# Substitutions at a nanobody interface with a Bacillales cupin protein

The starting design is a 123-residue nanobody (VHH) that sits against a cupin domain-containing protein from Bacillales through its CDR2 and CDR3 loops.

Target sequence: MKRFKFSRETGKKVTHFDSHFIMTKLVMTDSATHVGMVYLEPGDMIGFHETVVNQLLLVIDGEGEVRGETGSSFPISAGEAVFWEKGEGHETKTAVGLTALVVESETLQPHASLEVK

Starting design: EVQLLESGGGEVQPGGSLRLSCAASGFTFSSYVMSWYRQAPGKQREWVSTIVPSGYTLYAESVKGRFTISRDNAKNTLYLQMSSLRAEDTAVYYCAKLDGYFWPQFEEMMDYWGQGTLVTVKP

A model of the two together, with the target as the first chain:
Amino acid sequence: MKRFKFSRETGKKVTHFDSHFIMTKLVMTDSATHVGMVYLEPGDMIGFHETVVNQLLLVIDGEGEVRGETGSSFPISAGEAVFWEKGEGHETKTAVGLTALVVESETLQPHASLEVK
Amino acid sequence: EVQLLESGGGEVQPGGSLRLSCAASGFTFSSYVMSWYRQAPGKQREWVSTIVPSGYTLYAESVKGRFTISRDNAKNTLYLQMSSLRAEDTAVYYCAKLDGYFWPQFEEMMDYWGQGTLVTVKP
Repeated sequence: MKRFKFSRETGKKVTHFDSHFIMTKLVMTDSATHVGMVYLEPGDMIGFHETVVNQLLLVIDGEGEVRGETGSSFPISAGEAVFWEKGEGHETKTAVGLTALVVESETLQPHASLEVK
Repeated sequence: EVQLLESGGGEVQPGGSLRLSCAASGFTFSSYVMSWYRQAPGKQREWVSTIVPSGYTLYAESVKGRFTISRDNAKNTLYLQMSSLRAEDTAVYYCAKLDGYFWPQFEEMMDYWGQGTLVTVKP
């Protein structure tokens, strides 16, 4: 698995056409793509399982821990993402609650501009 | 209307083989993730195997090396080739369709189910 930051600190400020916002590009894909939201209450988990396509989990709110097949756990919080390749076993858990966006696609990649953790 | 119809169940001796079929209609079969599940008497329904449109396959640990999932997109048919059958493989086998990729090992994520076909492995 690979971990990334996608917070506003890594985004680009946009001012064209009298605009004022920050843009952070998240993903690249050229295949059928599914996006879902997961809502974990304190103490909840997404149990260990193997992904069938590439997956990016982007934490929107809260914090938790992620682990792969090696058993090592890593902290993850809002503004951070984890990428799992097809076939990787993975688990997500939280003590305090966590809301995340999940993106899955055969050719899914994190955008090249994302900061690696 | 999505329809899934399993067939090929029956009685078999330990160590024997069976091939299950699931005839699919009402959707573009080749575009969807398909799974086999099973339910033994008195137990919860459990995931057996999954095949994705790309041809990638997954198996529950209890069936790895003995069962093979496949699909024939021209015939809109999902298969489960079972070999080296054991008494613990006795169950009703279900074909299931998943809309998307979220997460075929999780029974709650399946969107459509067949009626099932019974496999009995004799003692």

Numbering runs sequentially along each chain and follows no antibody scheme. CDR2 lies against target E50, V52, K86 and E106. CDR3 also reaches target V52 and covers strand residues including H34, H49 and E104. Every structure and binding effect described here is predicted by computation, not measured. Each step alters the template, the best design so far, and substitutions always refer to the binder.

## 1. L58W/Q105Y

Binder L58 rests on target E50 and V52, while Q105 touches target H49 and hydrogen-bonds to the E50 backbone. The variant ranks far lower and is discarded. It has no reliable placement on the target, so contacts cannot explain the drop.

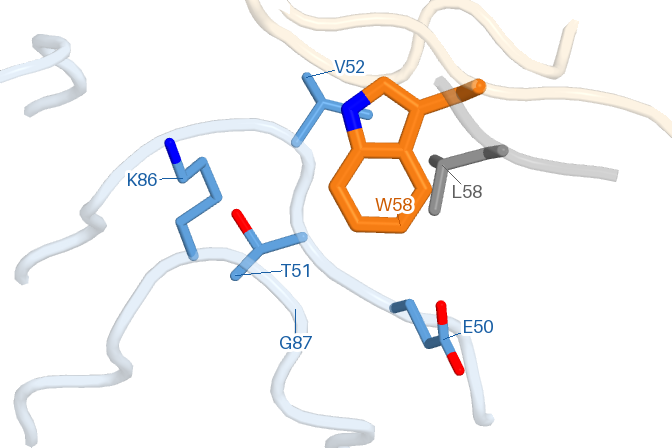
L58W near target E50, V52 and K86, with the old side chain gray, the new one orange and target residues blue. The close-ups each come from a single predicted structure, whose polar contacts are dashed; the description keeps to bonds found in a majority of the models.

## 2. Y56F/W103N

Binder Y56 hydrogen-bonds to target E50 and touches V52 and K86. W103 lies against target V38, I46, H49 and V102 and hydrogen-bonds to E104. The pair ranks higher and becomes the template.

Lacking the hydroxyl, F56 loses the bond to target E50, but keeps V52 and K86 and adds G87. N103 touches and hydrogen-bonds to target H49. Binder F102 shifts from target H34, V35 and G36 onto V38. Removing the bulky indole may let CDR3 settle better, although neither substitution can be credited alone.

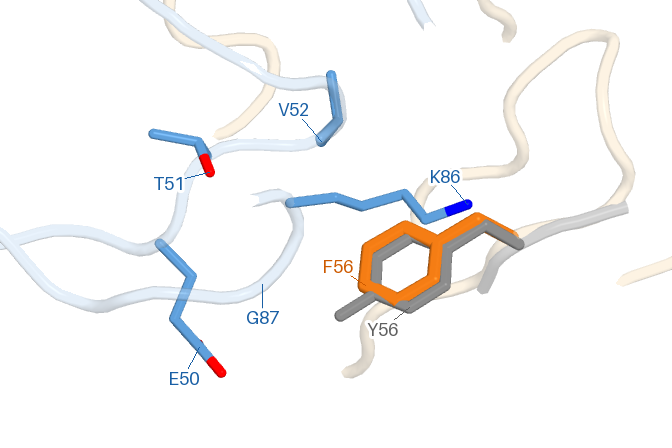
Y56F beside target E50, V52, K86 and G87.

## 3. F56Y/Y101F

Binder F56 contacts target V52, K86 and G87, and Y101 contacts target H34, V53 and E104. This combination underperforms the template in silico. Y56 no longer reaches target G87, and F101 loses target H34; either loss could contribute.

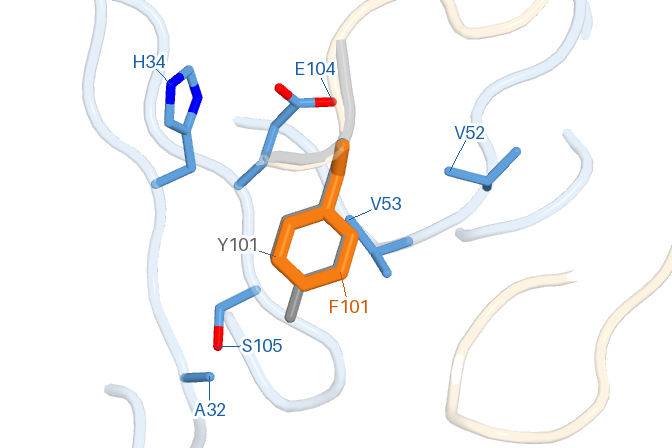
Y101F with target H34, V53 and E104.

## 4. Y101F/F106Y

Binder Y101, lying on target H34, V53 and E104, now changes together with F106, which touches target H49. The result ranks lower. F101 again loses target H34, while Y106 trades target H49 for a hydrogen bond to the G47 backbone. The repeated loss suggests that the Y101 hydroxyl helps reach target H34.

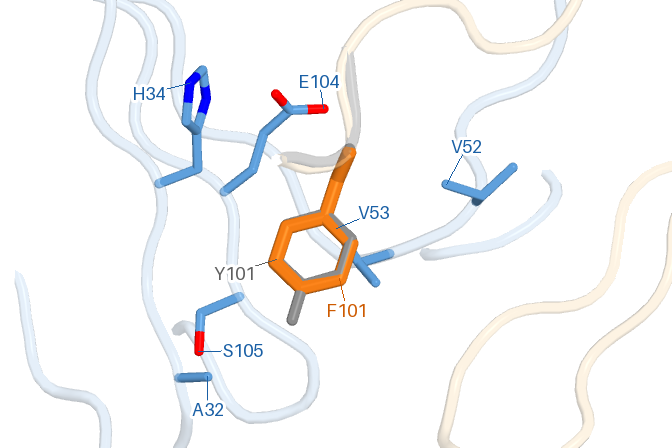
Y101F amid target A32, H34, V52 and E104.

## 5. N103T/P104T

Binder N103 hydrogen-bonds to target H49, and P104 sits on target V52. With both threonines, the design ranks lower. T104 still meets target V52, but T103 only grazes target H49 and binder F106 loses it. Without proline's backbone restraint the loop may shift, though this step cannot separate the substitutions.

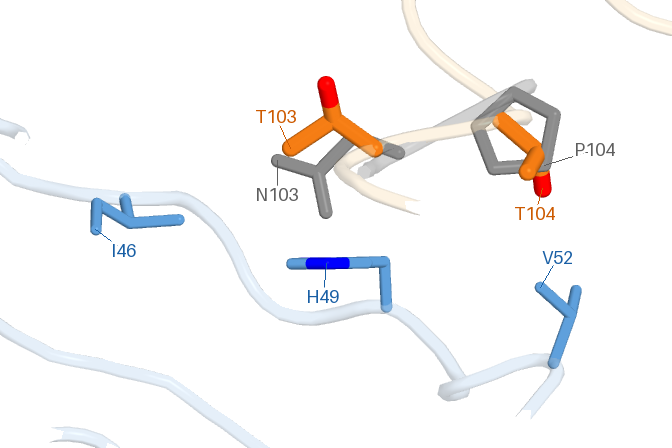
N103T/P104T with target I46, H49 and V52.

## 6. Y101E

Glutamate replaces the binder ring that contacts target H34, V53 and E104. The variant underperforms by a wide margin in silico, and no dependable complex emerges. Likely causes are lost aromatic packing and a negative charge next to target E104.

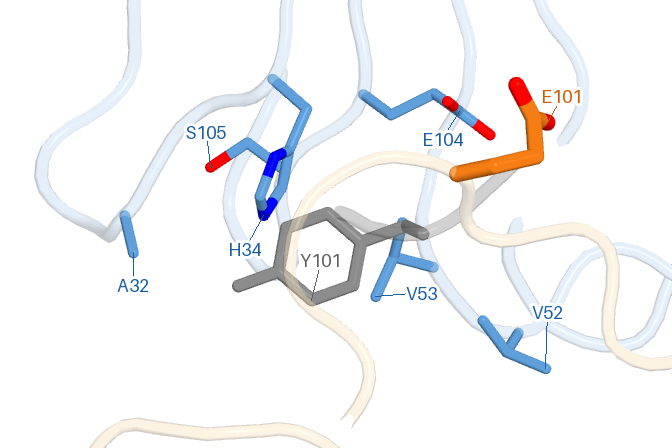
Y101E near target H34, V53 and E104.

## 7. S54D/F56Y

Binder S54 hydrogen-bonds to target E106, and F56 rests against target V52, K86 and G87. The pair ranks lower. D54 forms a salt bridge with target K86 but lies near the similarly charged E106. Y56 regains the hydrogen bond to target E50 and loses G87. Repulsion and lost packing may outweigh the new polar contacts.

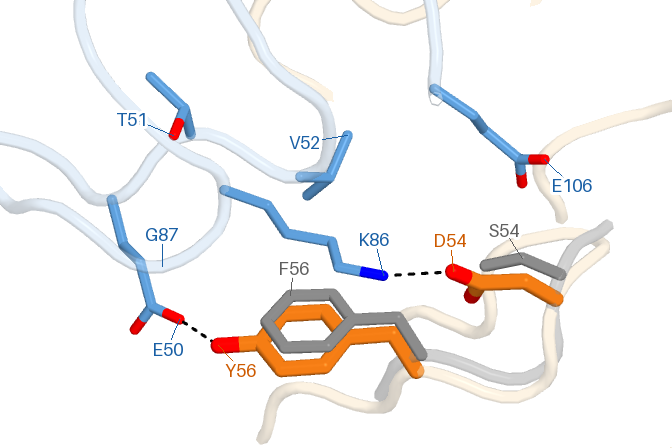
S54D/F56Y with target E50, K86, G87 and E106.

## 8. L58Y/F106Y

In the template, L58 touches target E50 and V52, and F106 touches target H49. The two tyrosines underperform in silico. Y58 retains its neighbors and hydrogen-bonds to the target V52 backbone, while Y106 again exchanges target H49 for the G47 backbone. Binder F56 loses target V52 and G87, suggesting that the larger Y58 displaces it.

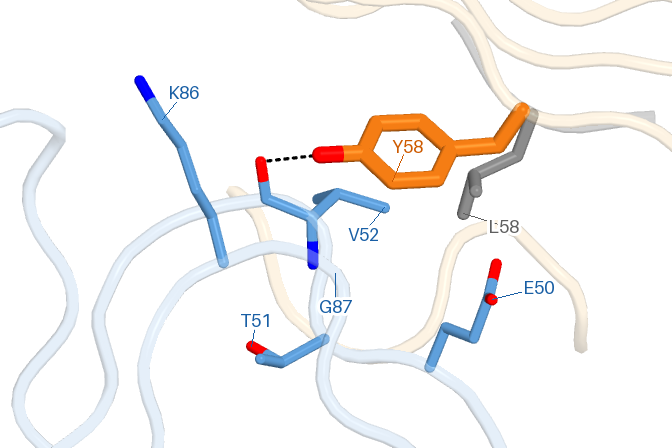
L58Y beside target E50, T51 and V52.

## 9. Q105A

Binder Q105 hydrogen-bonds to the backbone of target E50. Shortened to alanine, the design ranks far lower. A105 makes no lasting contact with the target. As the only substitution, it points to the glutamine's hydrogen bond as an important anchor.

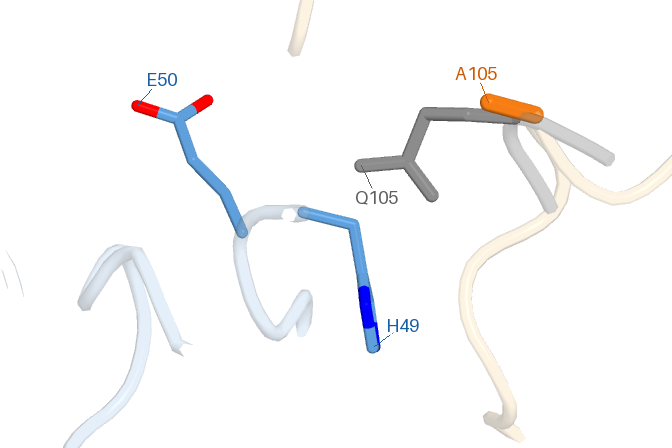
Q105A with target H49 and E50.

## 10. F56Y/L58Y

Binder F56 and L58 share target V52; the former also touches target K86 and G87, the latter E50. This variant ranks lower. Y58 contacts target V52 and hydrogen-bonds to the T51 and V52 backbones, but Y56 keeps only target K86. As in step 8, added hydrogen bonds apparently fail to repay the packing lost at position 56.

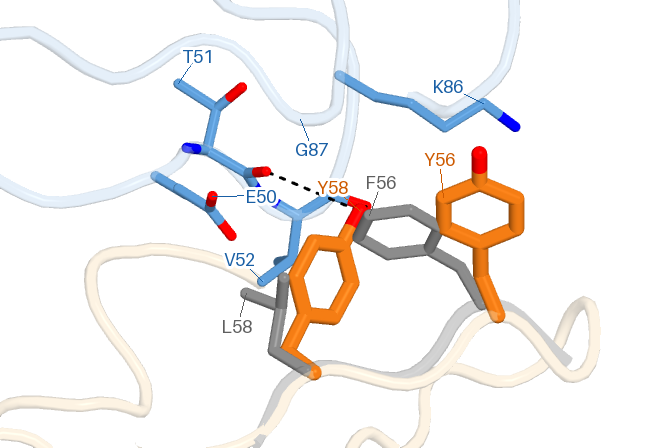
F56Y/L58Y near target T51, V52, K86 and G87.

## 11. F102K/P104T

Binder F102 lies against target V38, I46, V102 and E104, and P104 against target V52. The pair ranks far below the template and yields no trustworthy binding geometry. A charged lysine plausibly suits this largely nonpolar patch poorly, but losing the proline may also matter.

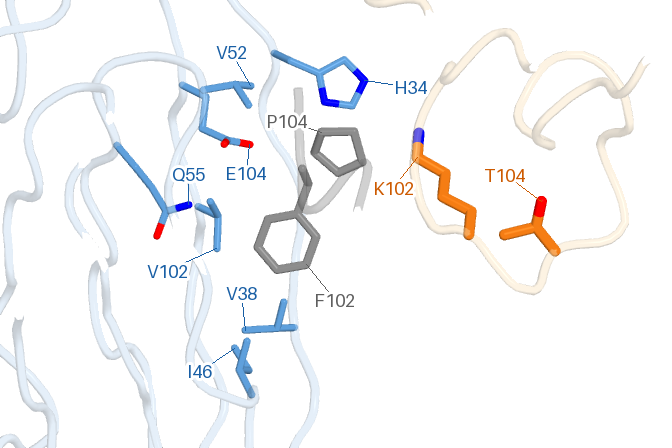
F102K/P104T laid onto the earlier design's pose, with target V38, I46, V52 and V102.

## 12. N103T

Binder N103 touches and hydrogen-bonds to target H49. Threonine outperforms it in silico and is carried forward in the template. T103 rests against target H49 without the hydrogen bond, so its compact, branched shape may simply fit better. The comparison also implicates P104T in the decline at step 5.

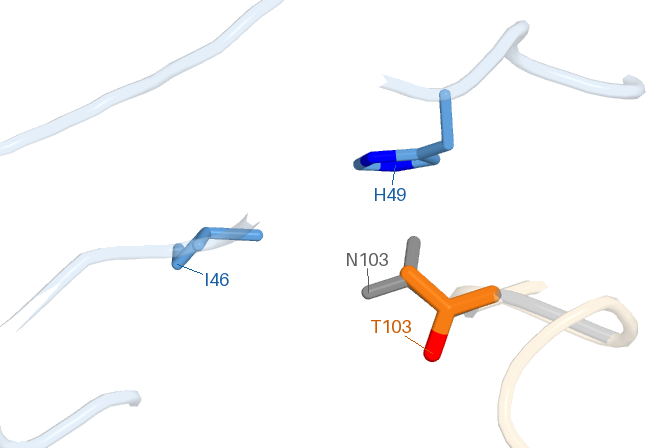
N103T beside target I46 and H49.

## 13. F106T

Binder F106 now covers target G47 and H49. Its replacement ranks far lower. T106 has no consistent target contact, probably because it is too short to span the distance that the ring bridges.

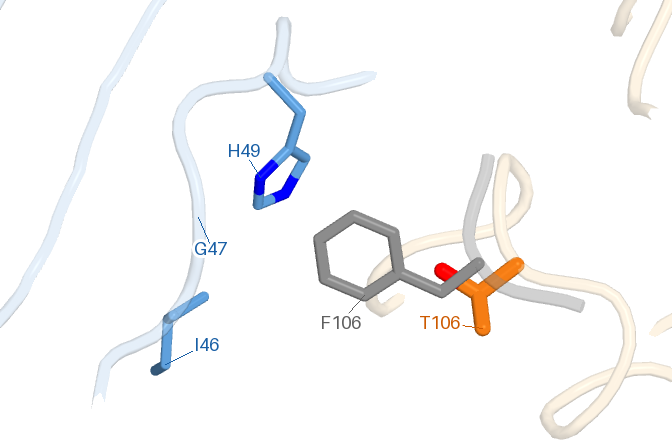
F106T with target I46, G47 and H49.

## 14. Y101R

In this template, Y101 contacts target H34, V52, V53 and E104. Arginine underperforms heavily in silico, leaving the binder's placement uncertain. Since both charges fare poorly here, the site appears to favor ring packing over a charge complementary to target E104.

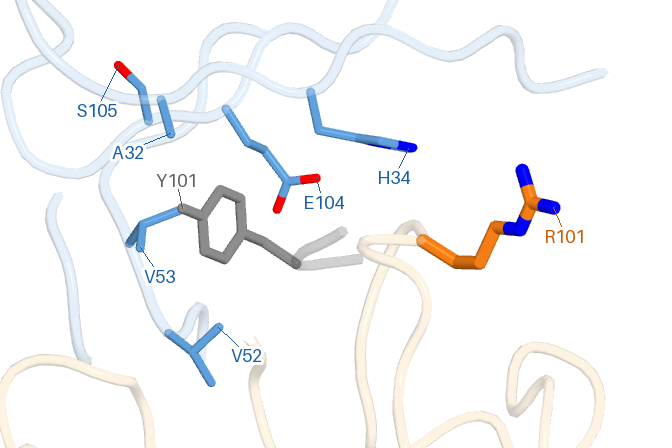
Y101R laid onto the earlier design's pose, with target H34, V52, V53 and E104.

## 15. P104Y

Tyrosine replaces the binder proline that sits on target V52. The design ranks far lower. Y104 touches target H49, E50 and V52 and hydrogen-bonds to the E50 backbone. However, binder Q105 loses its own bond to that backbone, T103 loses target H49, and F102 loses its packing against target E104. The large ring seems to gain contacts at its neighbors' expense.

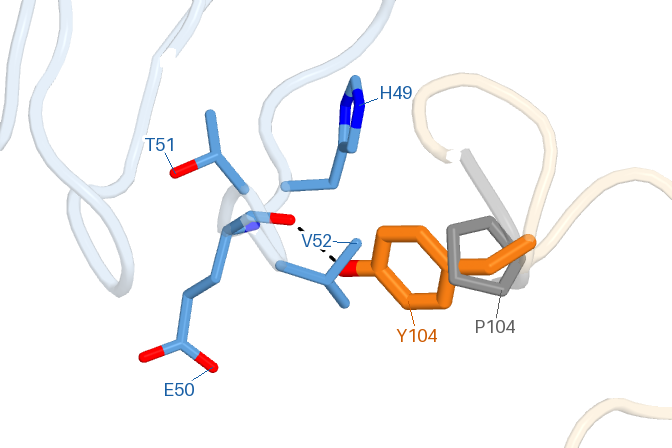
P104Y among target H49, E50, T51 and V52.

## 16. V52L/S54V

Binder V52 touches the target's own V52, and binder S54 hydrogen-bonds to target E106. Together the substitutions rank far lower. L52 keeps its contact, while V54 meets target E106 without a hydrogen bond. Binder F56 loses target V52 and G87, and Y101 loses target V52. Both crowding by leucine and the missing hydroxyl are plausible causes.

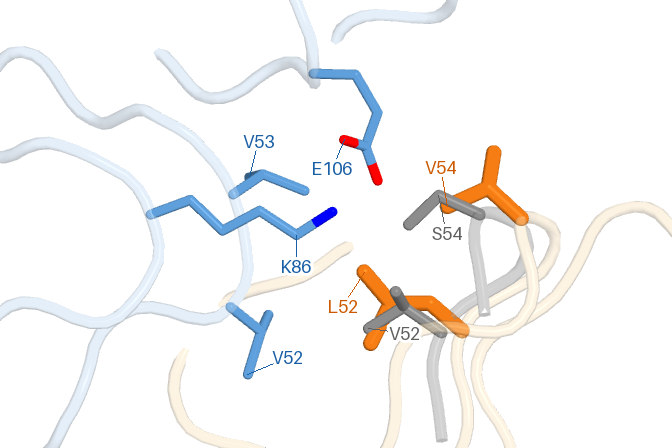
V52L/S54V with target V52, V53, K86 and E106.

## 17. S54D/Y101N

Binder S54 bonds to target E106, while Y101 spans target H34, V52, V53 and E104. The variant underperforms markedly in silico. D54 again pairs with target K86 while lying close to the negative E106. N101 hydrogen-bonds to target H34 and keeps the other contacts, but binder L58 loses target V52. Charge repulsion and the loss of a broad ring may both contribute.

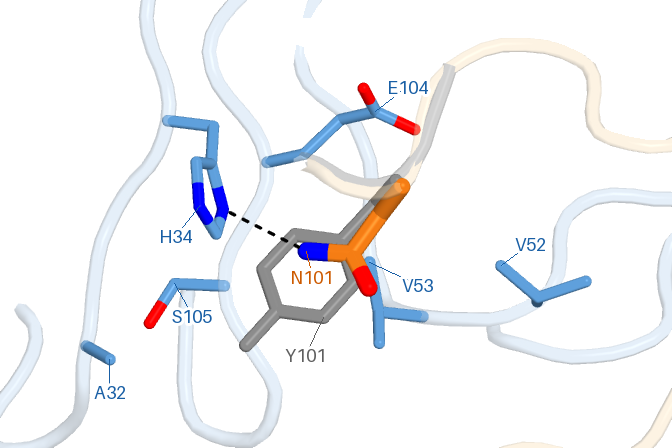
Y101N near target H34, V52, V53 and E104.

## The final design and what the target favors

The best design overall is Y56F/W103T, from steps 2 and 12. It ranks far higher than the start, and its interface is predicted with moderate confidence.

Final sequence: EVQLLESGGGEVQPGGSLRLSCAASGFTFSSYVMSWYRQAPGKQREWVSTIVPSGFTLYAESVKGRFTISRDNAKNTLYLQMSSLRAEDTAVYYCAKLDGYFTPQFEEMMDYWGQGTLVTVKP

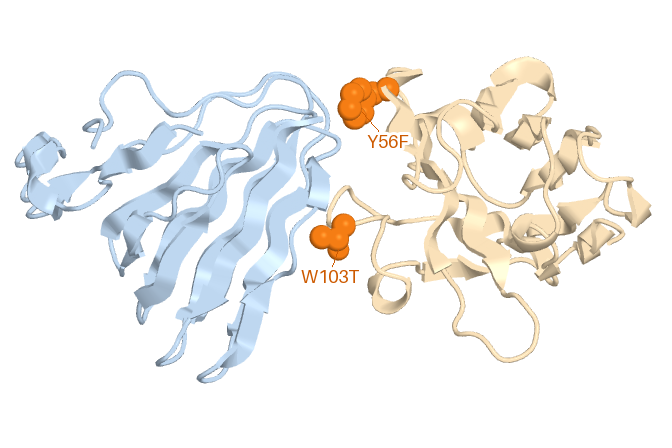
The final complex, with the target pale blue, the binder pale orange and the Y56F/W103T side chains as orange spheres.

In CDR3, the predictions favor three aromatic residues: Y101 over target H34, V52, V53 and E104, F102 on target V38, I46 and V102, and F106 against target G47 and H49. Between them, they favor a compact T103 beside target H49, P104 on target V52, and Q105 bonded to the target E50 backbone.

In CDR2, they favor nonpolar V52, F56 and L58 around target V52, with a neutral S54 bonded to target E106. These preferences, like that for F102, rest on paired substitutions and are less certain.

The predictions disfavor charge at binder position 101, shortening 105 or 106, and replacing P104. They also suggest avoiding an acid near target E106 and extra bulk at binder 52 or 58. A new hydrogen bond tends not to help when it costs existing packing.